# Nanobody substitutions against CutA

The target was the divalent-cation tolerance protein CutA from Gammaproteobacteria.

Target sequence: MQDQYALLVLTTCPDKDTAVSIADVLVQEGLAACVQISAPVQSVYRWQGKVCIETEVQLFIKCHTSGYDALQQRLLSLHPYELPEIIALKLDRGLPGYLDWIKETTHP

Starting nanobody, numbered sequentially along the chain: QVQLQESGGGLVQAGGSLRLSCAKSGRTSSKLGIGWFRQAPGKEREFVAAINYPLDITNYADSVKGRFTILRDKGMNTAYLQMNSLEPEDTAVYYCAAGRRYGYSDPSYDFWGQGTQVTVSS

Computed backbone of the complex, before any changes:
């Protein structure tokens, strides 16, 4: 197995307009093949000693390992949080043509 | 530390306009966004508007959308809240807030100003 594969990258935003703006940049710059933006979700977390309950929007980002470091750096630069959620999951399998499309479309 | 100072409040007739200012001083960062909140007597503090950085995305409470505009001054560490078509229901103490993880609620903001009174008479 090659060390090259497709990734699902997860991040959350405070609102849909932020999510759309980030998604647009990542796709236009070839860092992500596709970004899906969720309906609002409830996030419960601890921040600076307080338990916070916030409405957020989840981004589902499809990219390729070849561009992940560039994607992470760009996402961090655009994200309004000082410490944003940025985590990646390996896509174990998928429709071969779709996985090929992700690889071909991710070109930082 | 970041310190915030609101100004521009006062008494205005219904239908009028005011511009509030929020001056930031002390250590700031590129991600330190600004939120405006308000608190009427006997009520909980509520979200009014916010701008995040670096994208300058603005968000407004439904009750003020179309009437209020949040702005910032590129040459100074000052944000503004332009309030048009004011109604008596807009009467409140207005607070600016800054945070590194901001949204629609108080806990998302780390730093708060002392507040400025806005009174809208009928």
């Amino acid at each position: 197995m090659q060390d090259q594969y497709a990734l699902l990258v997860l991040t959350t935003c405070p609102d849909k307009d932020t999510a759309v703006s980030i998604a647009d940049v990542l796709v236009q710059e070839g860092l992500a093949a596709c970004v899906q933006i969720s309906a609002p979700v409830q996030s419960v977390y601890r921040w600076q000693g307080k338990v916070c309950i916030e409405t957020e929007v989840q981004l589902f980002i499809k990219c390729h390992t070849s561009g992940y470091d560039a994607l992470q750096q760009r996402l961090l630069s655009l994200h309004p949080y000082e410490l944003p959620e940025i985590i990646a999951l390996k896509l174990d399998r998928g429709l071969p043509g779709y996985l090929d499309w992700i690889k071909e479309t991710t070109h930082p | 530390q970041v310190q915030l100072q609101e100004s521009g409040g006062g008494l205005v007739q219904a239908g009028g306009s005011l511009r509030l200012s929020c001056a930031k001083s002390g250590r700031t960062s590129s991600k330190l966004g600004i939120g405006w909140f308000r608190q009427a007597p006997g009520k909980e503090r509520e979200f009014v508007a916010a701008i995040n950085y670096p994208l300058d995305i603005t968000n407004y409470a439904d009750s003020v959308k179309g009437r209020f505009t949040i702005l910032r001054d590129k040459g100074m560490n000052t944000a503004y809240l332009q309030m048009n078509s004011l109604e008596p229901e807009d009467t409140a103490v207005y607070y600016c807030a800054a945070g590194r993880r901001y949204g629609y609620s108080d806990p998302s903001y780390d730093f708060w100003g002392q507040g400025t009174q806005v009174t809208v008479s009928s």

All structures and binding effects described here were predicted by computation, not measured in a laboratory.

## The CDR2 and CDR3 loops

The first design introduced L55Y into the binder's CDR2. The starting nanobody could not be placed reliably on CutA, so Leu55 had no assignable contacts. Predicted affinity declined. The tyrosine variant could not be placed either, leaving no structural explanation.

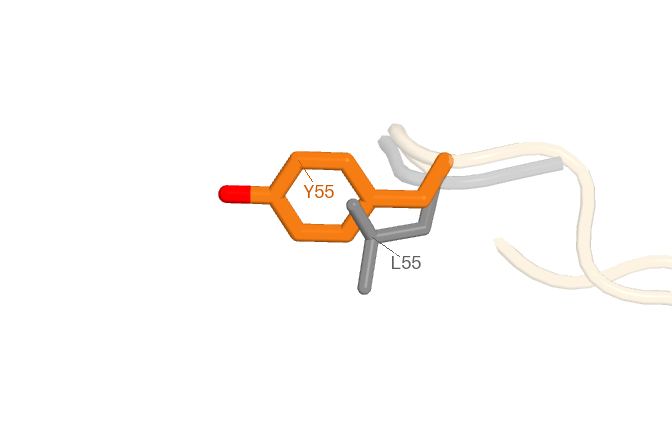
L55Y, with the old side chain gray and the new one orange; target residues, blue in these close-ups, are too distant to appear here. Here and below, any dashes link polar atoms that lie close in one sampled model; a bond that most other predictions lack is treated as absent in the text.

N59D replaced a neutral CDR2 amide, also without known partners, with a carboxylate. Introduced into the starting design, it produced a loss in predicted binding, and the binding mode remained uncertain.

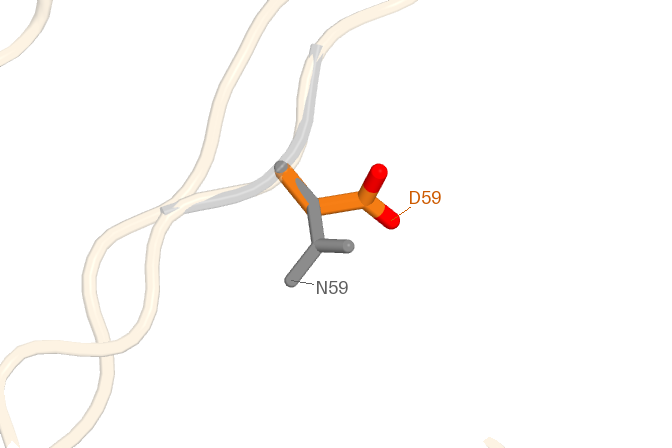
N59D, with no target residue near enough to be drawn.

R101Y exchanged a positive CDR3 side chain of undefined contacts for an aromatic one. The substitution was predicted to disfavor complex formation. Again, no dependable pose emerged.

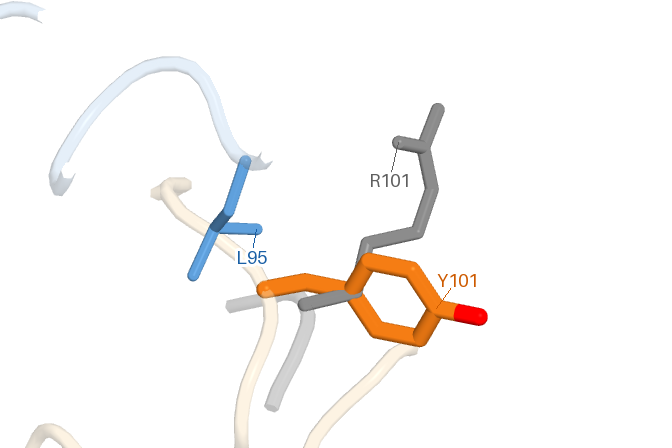
R101Y, shown with target Leu95.

I57Y put a larger ring in place of CDR2 Ile57, whose surroundings were likewise unresolved. Judged against the starting design, the variant's modelled hold was looser, with no trustworthy contacts to show why.

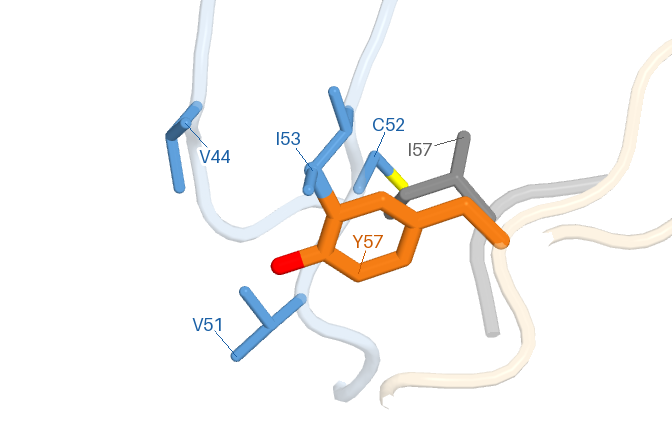
I57Y, shown with target Val44, Val51, Cys52 and Ile53.

L55N returned to Leu55, this time with a polar side chain of similar size. Computed affinity fell, and the complex stayed undefined. Neither aromatic bulk nor an amide had helped at this position.

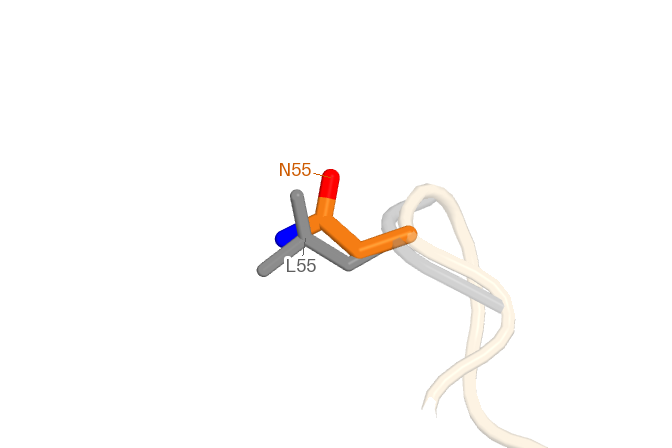
L55N, with no target residue within drawing range.

I57N made the same hydrophobic-to-polar change at Ile57. It produced a loss in predicted binding and no reliable placement, so the starting sequence remained the current lead.

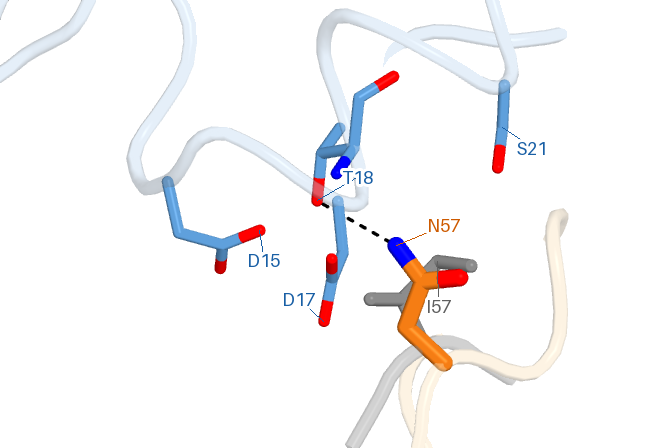
I57N, shown with target Asp15, Asp17, Thr18 and Ser21.

Y102R placed a long cationic side chain in CDR3, where Tyr102 had no established contacts. It was predicted to favor complex formation strongly and became the current lead. A defined pose appeared, with Arg102 packed against target Tyr45, Glu56 and Tyr81 and forming salt bridges to Glu56 and Glu85. Arginine probably suited this acidic, aromatic site because its flat guanidinium group can both lie against rings and pair with carboxylates.

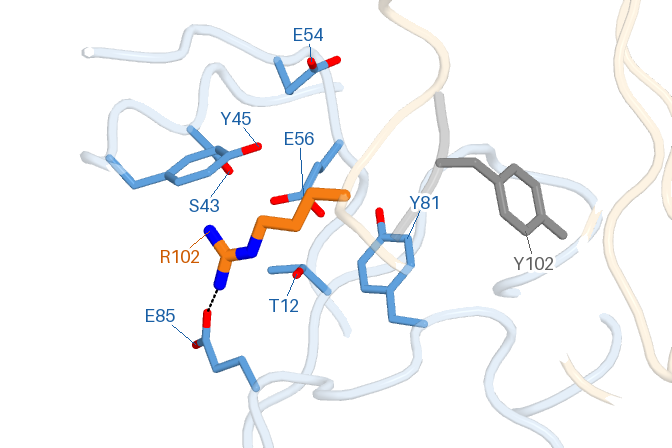
Y102R, shown with target Tyr45, Glu54, Glu56, Tyr81 and Glu85.

## CDR3 near target Glu54 and Tyr81

S108K lengthened CDR3 Ser108, which only grazed Glu54 on a target strand. Judged against the current lead, the variant's modelled hold was looser. Lys108 packed on Glu54 and formed a salt bridge with it, but binder Arg102 lost its bridge to Glu85, and binder Gly103 lost its backbone hydrogen bond to Tyr81. The new ion pair may have come at the cost of the loop's overall fit.

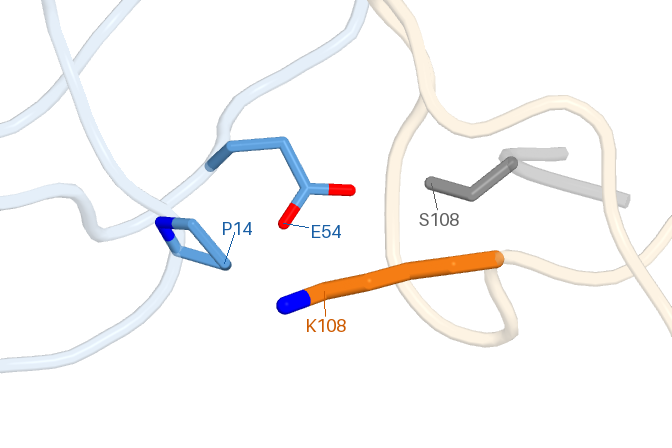
S108K, shown with target Pro14 and Glu54.

R100I altered CDR3 Arg100, which packed on target Glu82 and shared a backbone-to-backbone hydrogen bond with it. Predicted affinity improved, and the substitution was carried forward. Ile100 packed on target Tyr81 instead, suggesting that a compact hydrophobic side chain fitted well beside that ring. Binder Arg102 lost its salt bridge to Glu85, so that pairing appeared dispensable.

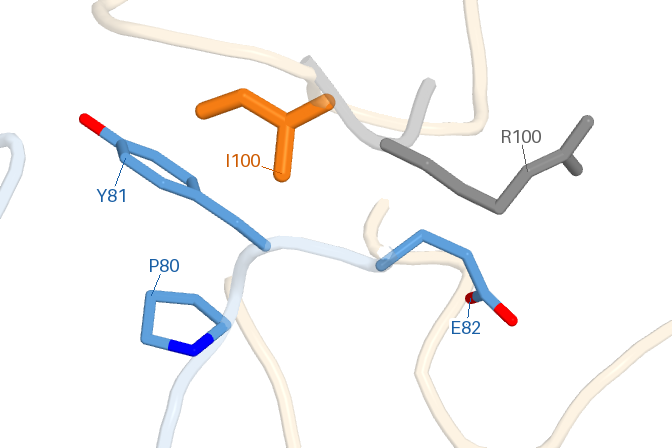
R100I, shown with target Pro80, Tyr81 and Glu82.

P107S replaced a CDR3 proline that made only glancing contact with target Trp47 and Cys52. Introduced into the current lead, it produced a gain in predicted binding and was retained. Ser107 formed a hydrogen bond to target Glu54. A small donor probably satisfied the carboxylate without crowding it, and removing proline may also have relaxed the loop.

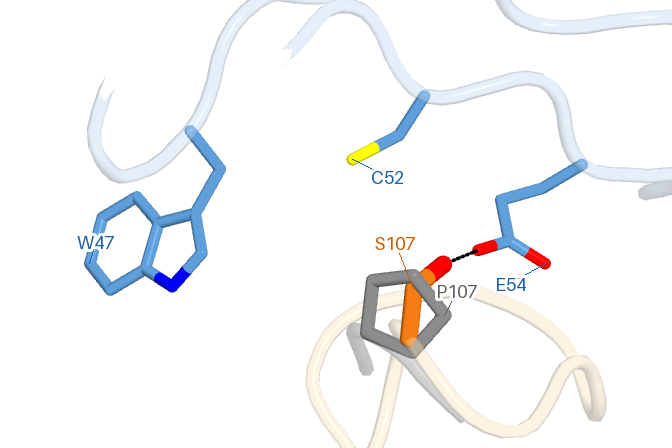
P107S, shown with target Trp47, Cys52 and Glu54.

## CDR1 near target Glu82

S29D put a negative charge at CDR1 Ser29, which was hydrogen-bonded to target Glu82. It was predicted to leave complex formation essentially unaffected, and the current lead was kept. Asp29 made no persistent contact, and binder Lys31 lost its hydrogen bond to the backbone of target Tyr81. These two bonds apparently contributed little.

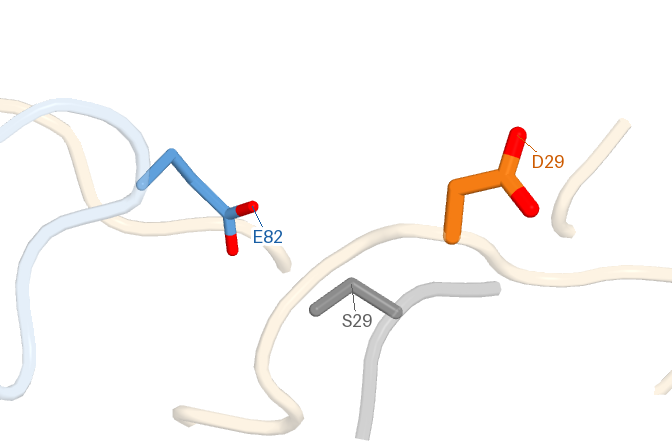
S29D, shown with target Glu82.

## CDR3 positions 100 to 104

G103H added a side chain to Gly103, whose backbone was hydrogen-bonded to target Tyr81. Judged against the current lead, the variant's modelled hold was much looser. His103 packed on target Trp47, and the binder shifted. Its Leu55 and Tyr104 gained packing on target Ser21 and Tyr45, respectively, but Asn52 left target Pro80, Asn59 left Asp15, and Ile100 left Tyr81. The original fit probably had no room for a ring here.

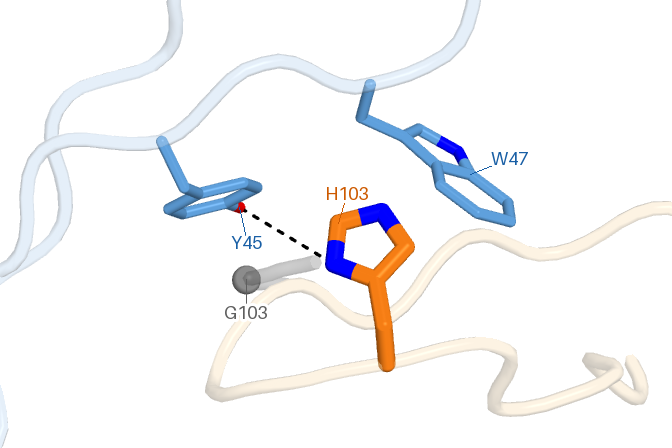
G103H, shown with target Tyr45 and Trp47.

I100R restored arginine in place of Ile100, which packed on target Tyr81. Predicted affinity declined sharply. Arg100 still packed on Tyr81, but binder Leu55, Ile57 and Asn59 lost their respective contacts with target Leu78, Thr18 and Asp15. In agreement with R100I, isoleucine seemed the better fit, perhaps because it let CDR2 settle against the target.

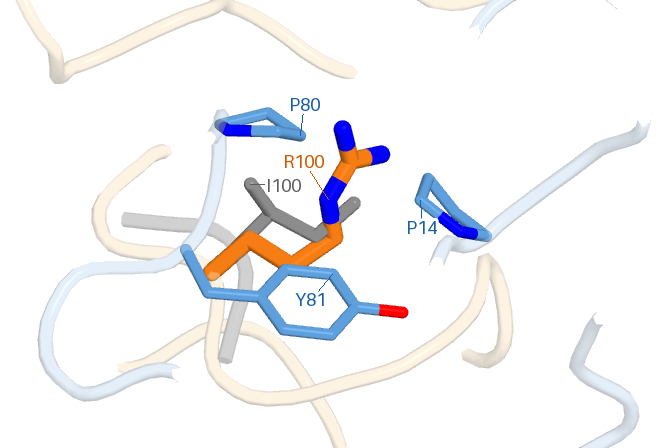
I100R, shown with target Pro14, Pro80 and Tyr81.

R101W substituted a bulky indole for Arg101, which lay against target Trp47. Introduced into the current lead, it produced a large loss in predicted binding. Trp101 found no lasting partner. Binder Lys31 lost its bond to the Tyr81 backbone, and Arg102 and Ser107 both lost contact with Glu54. Arginine's flexibility and charge may suit the Trp47 ring better than another aromatic group does. R101Y had also been unfavorable, though without an interpretable pose.

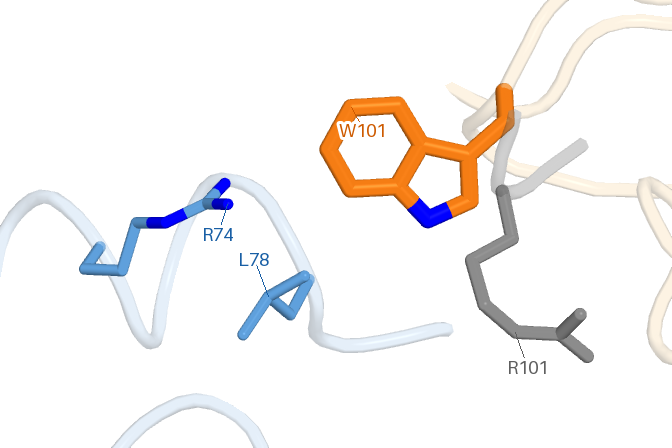
R101W, shown with target Arg74 and Leu78.

Y104G removed the side chain of Tyr104, which packed on target loop residues Pro14 and Asp15 and hydrogen-bonded to Asp15. It was predicted to disfavor complex formation strongly. Gly104 merely brushed Pro14, Glu54 and Tyr81, and the pose moved. Binder Leu55 traded target Leu78 for Ser21 and Ile22, while Asn52 and Asn59 lost their packing on Pro80 and Asp15. The tyrosine had probably helped fix the binder's orientation.

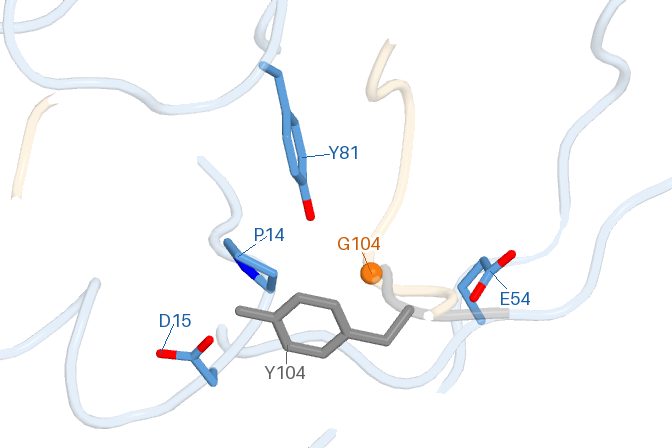
Y104G, shown with target Pro14, Asp15, Glu54 and Tyr81.

Y104F kept the ring that lay on target Pro14 and Asp15 and removed only its hydroxyl. Judged against the current lead, the variant's modelled hold was much looser. Phe104 kept no stable contact. Binder Ile100 gained packing on target Glu82, but Asn59, Arg101 and Arg102 lost theirs on Asp15, Trp47 and Glu54, respectively. The ring alone was insufficient, which suggested that the hydroxyl's bond to Asp15 held it in place.

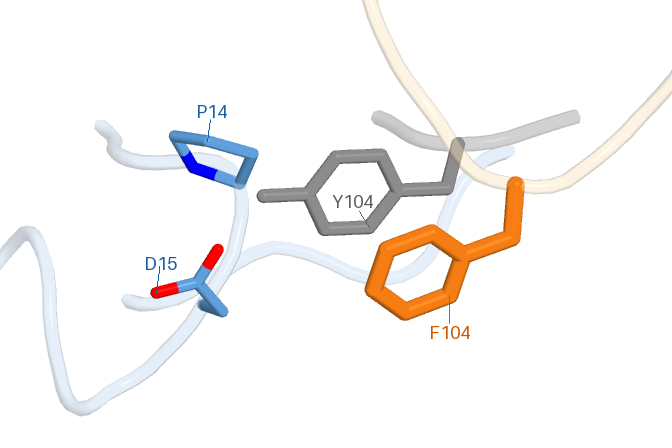
Y104F, shown with target Pro14 and Asp15.

R102Y restored tyrosine in place of Arg102, which packed on target Tyr45, Glu54, Glu56 and Tyr81 and formed a salt bridge with Glu56. Predicted affinity dropped steeply, and the binder could no longer be placed reliably. Ile100 and Ser107 thus did not compensate, supporting the inference that Arg102 anchored the interface.

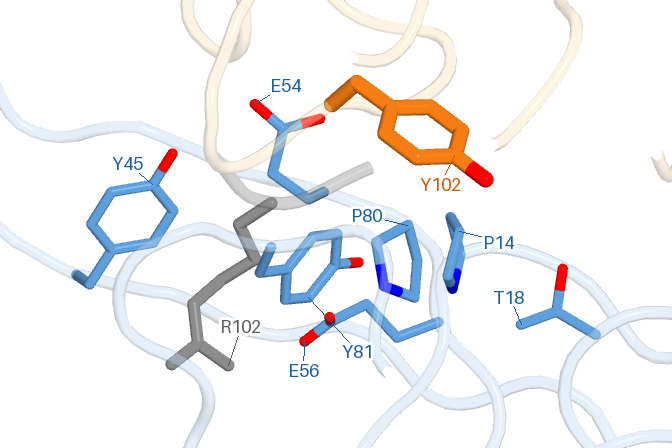
R102Y, shown with target Tyr45, Glu54, Glu56 and Tyr81.

## What the target wants from a binder

The best design combined Y102R, R100I and P107S. Its predicted binding was far better than that of the starting nanobody, and its interface was modelled with moderate confidence.

Final sequence: QVQLQESGGGLVQAGGSLRLSCAKSGRTSSKLGIGWFRQAPGKEREFVAAINYPLDITNYADSVKGRFTILRDKGMNTAYLQMNSLEPEDTAVYYCAAGIRRGYSDSSYDFWGQGTQVTVSS

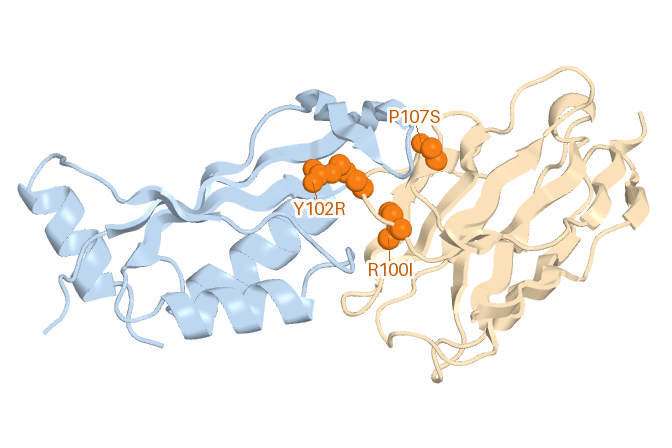
The final complex, with the target pale blue, the binder pale orange and the side chains that differ from the start as orange spheres.

The predictions favored an interface carried by CDR3. Binder position 102 called for arginine, paired with target Glu56 and packed on Tyr45 and Tyr81. Position 104 called for tyrosine, with its ring on Pro14 and its hydroxyl available to Asp15. Glycine at 103 kept the backbone close to Tyr81, isoleucine at 100 packed on the same residue, and arginine at 101 lay against Trp47. Target Glu54 was served by small hydrogen-bonding side chains, those of binder Ser105 and Ser107.

CDR2 added packing on target Asp15, Asp17, Thr18, Leu78 and Pro80, but it was varied only before a pose emerged, so its preferences remained uncertain. CDR1 position 29 tolerated aspartate.

The predictions argued against aromatic side chains at binder positions 101 to 103, removal of the Tyr104 hydroxyl or ring, arginine at 100 and lysine at 108. Although the site was acidic, positive charge was favored only where it fitted without disturbing neighboring contacts.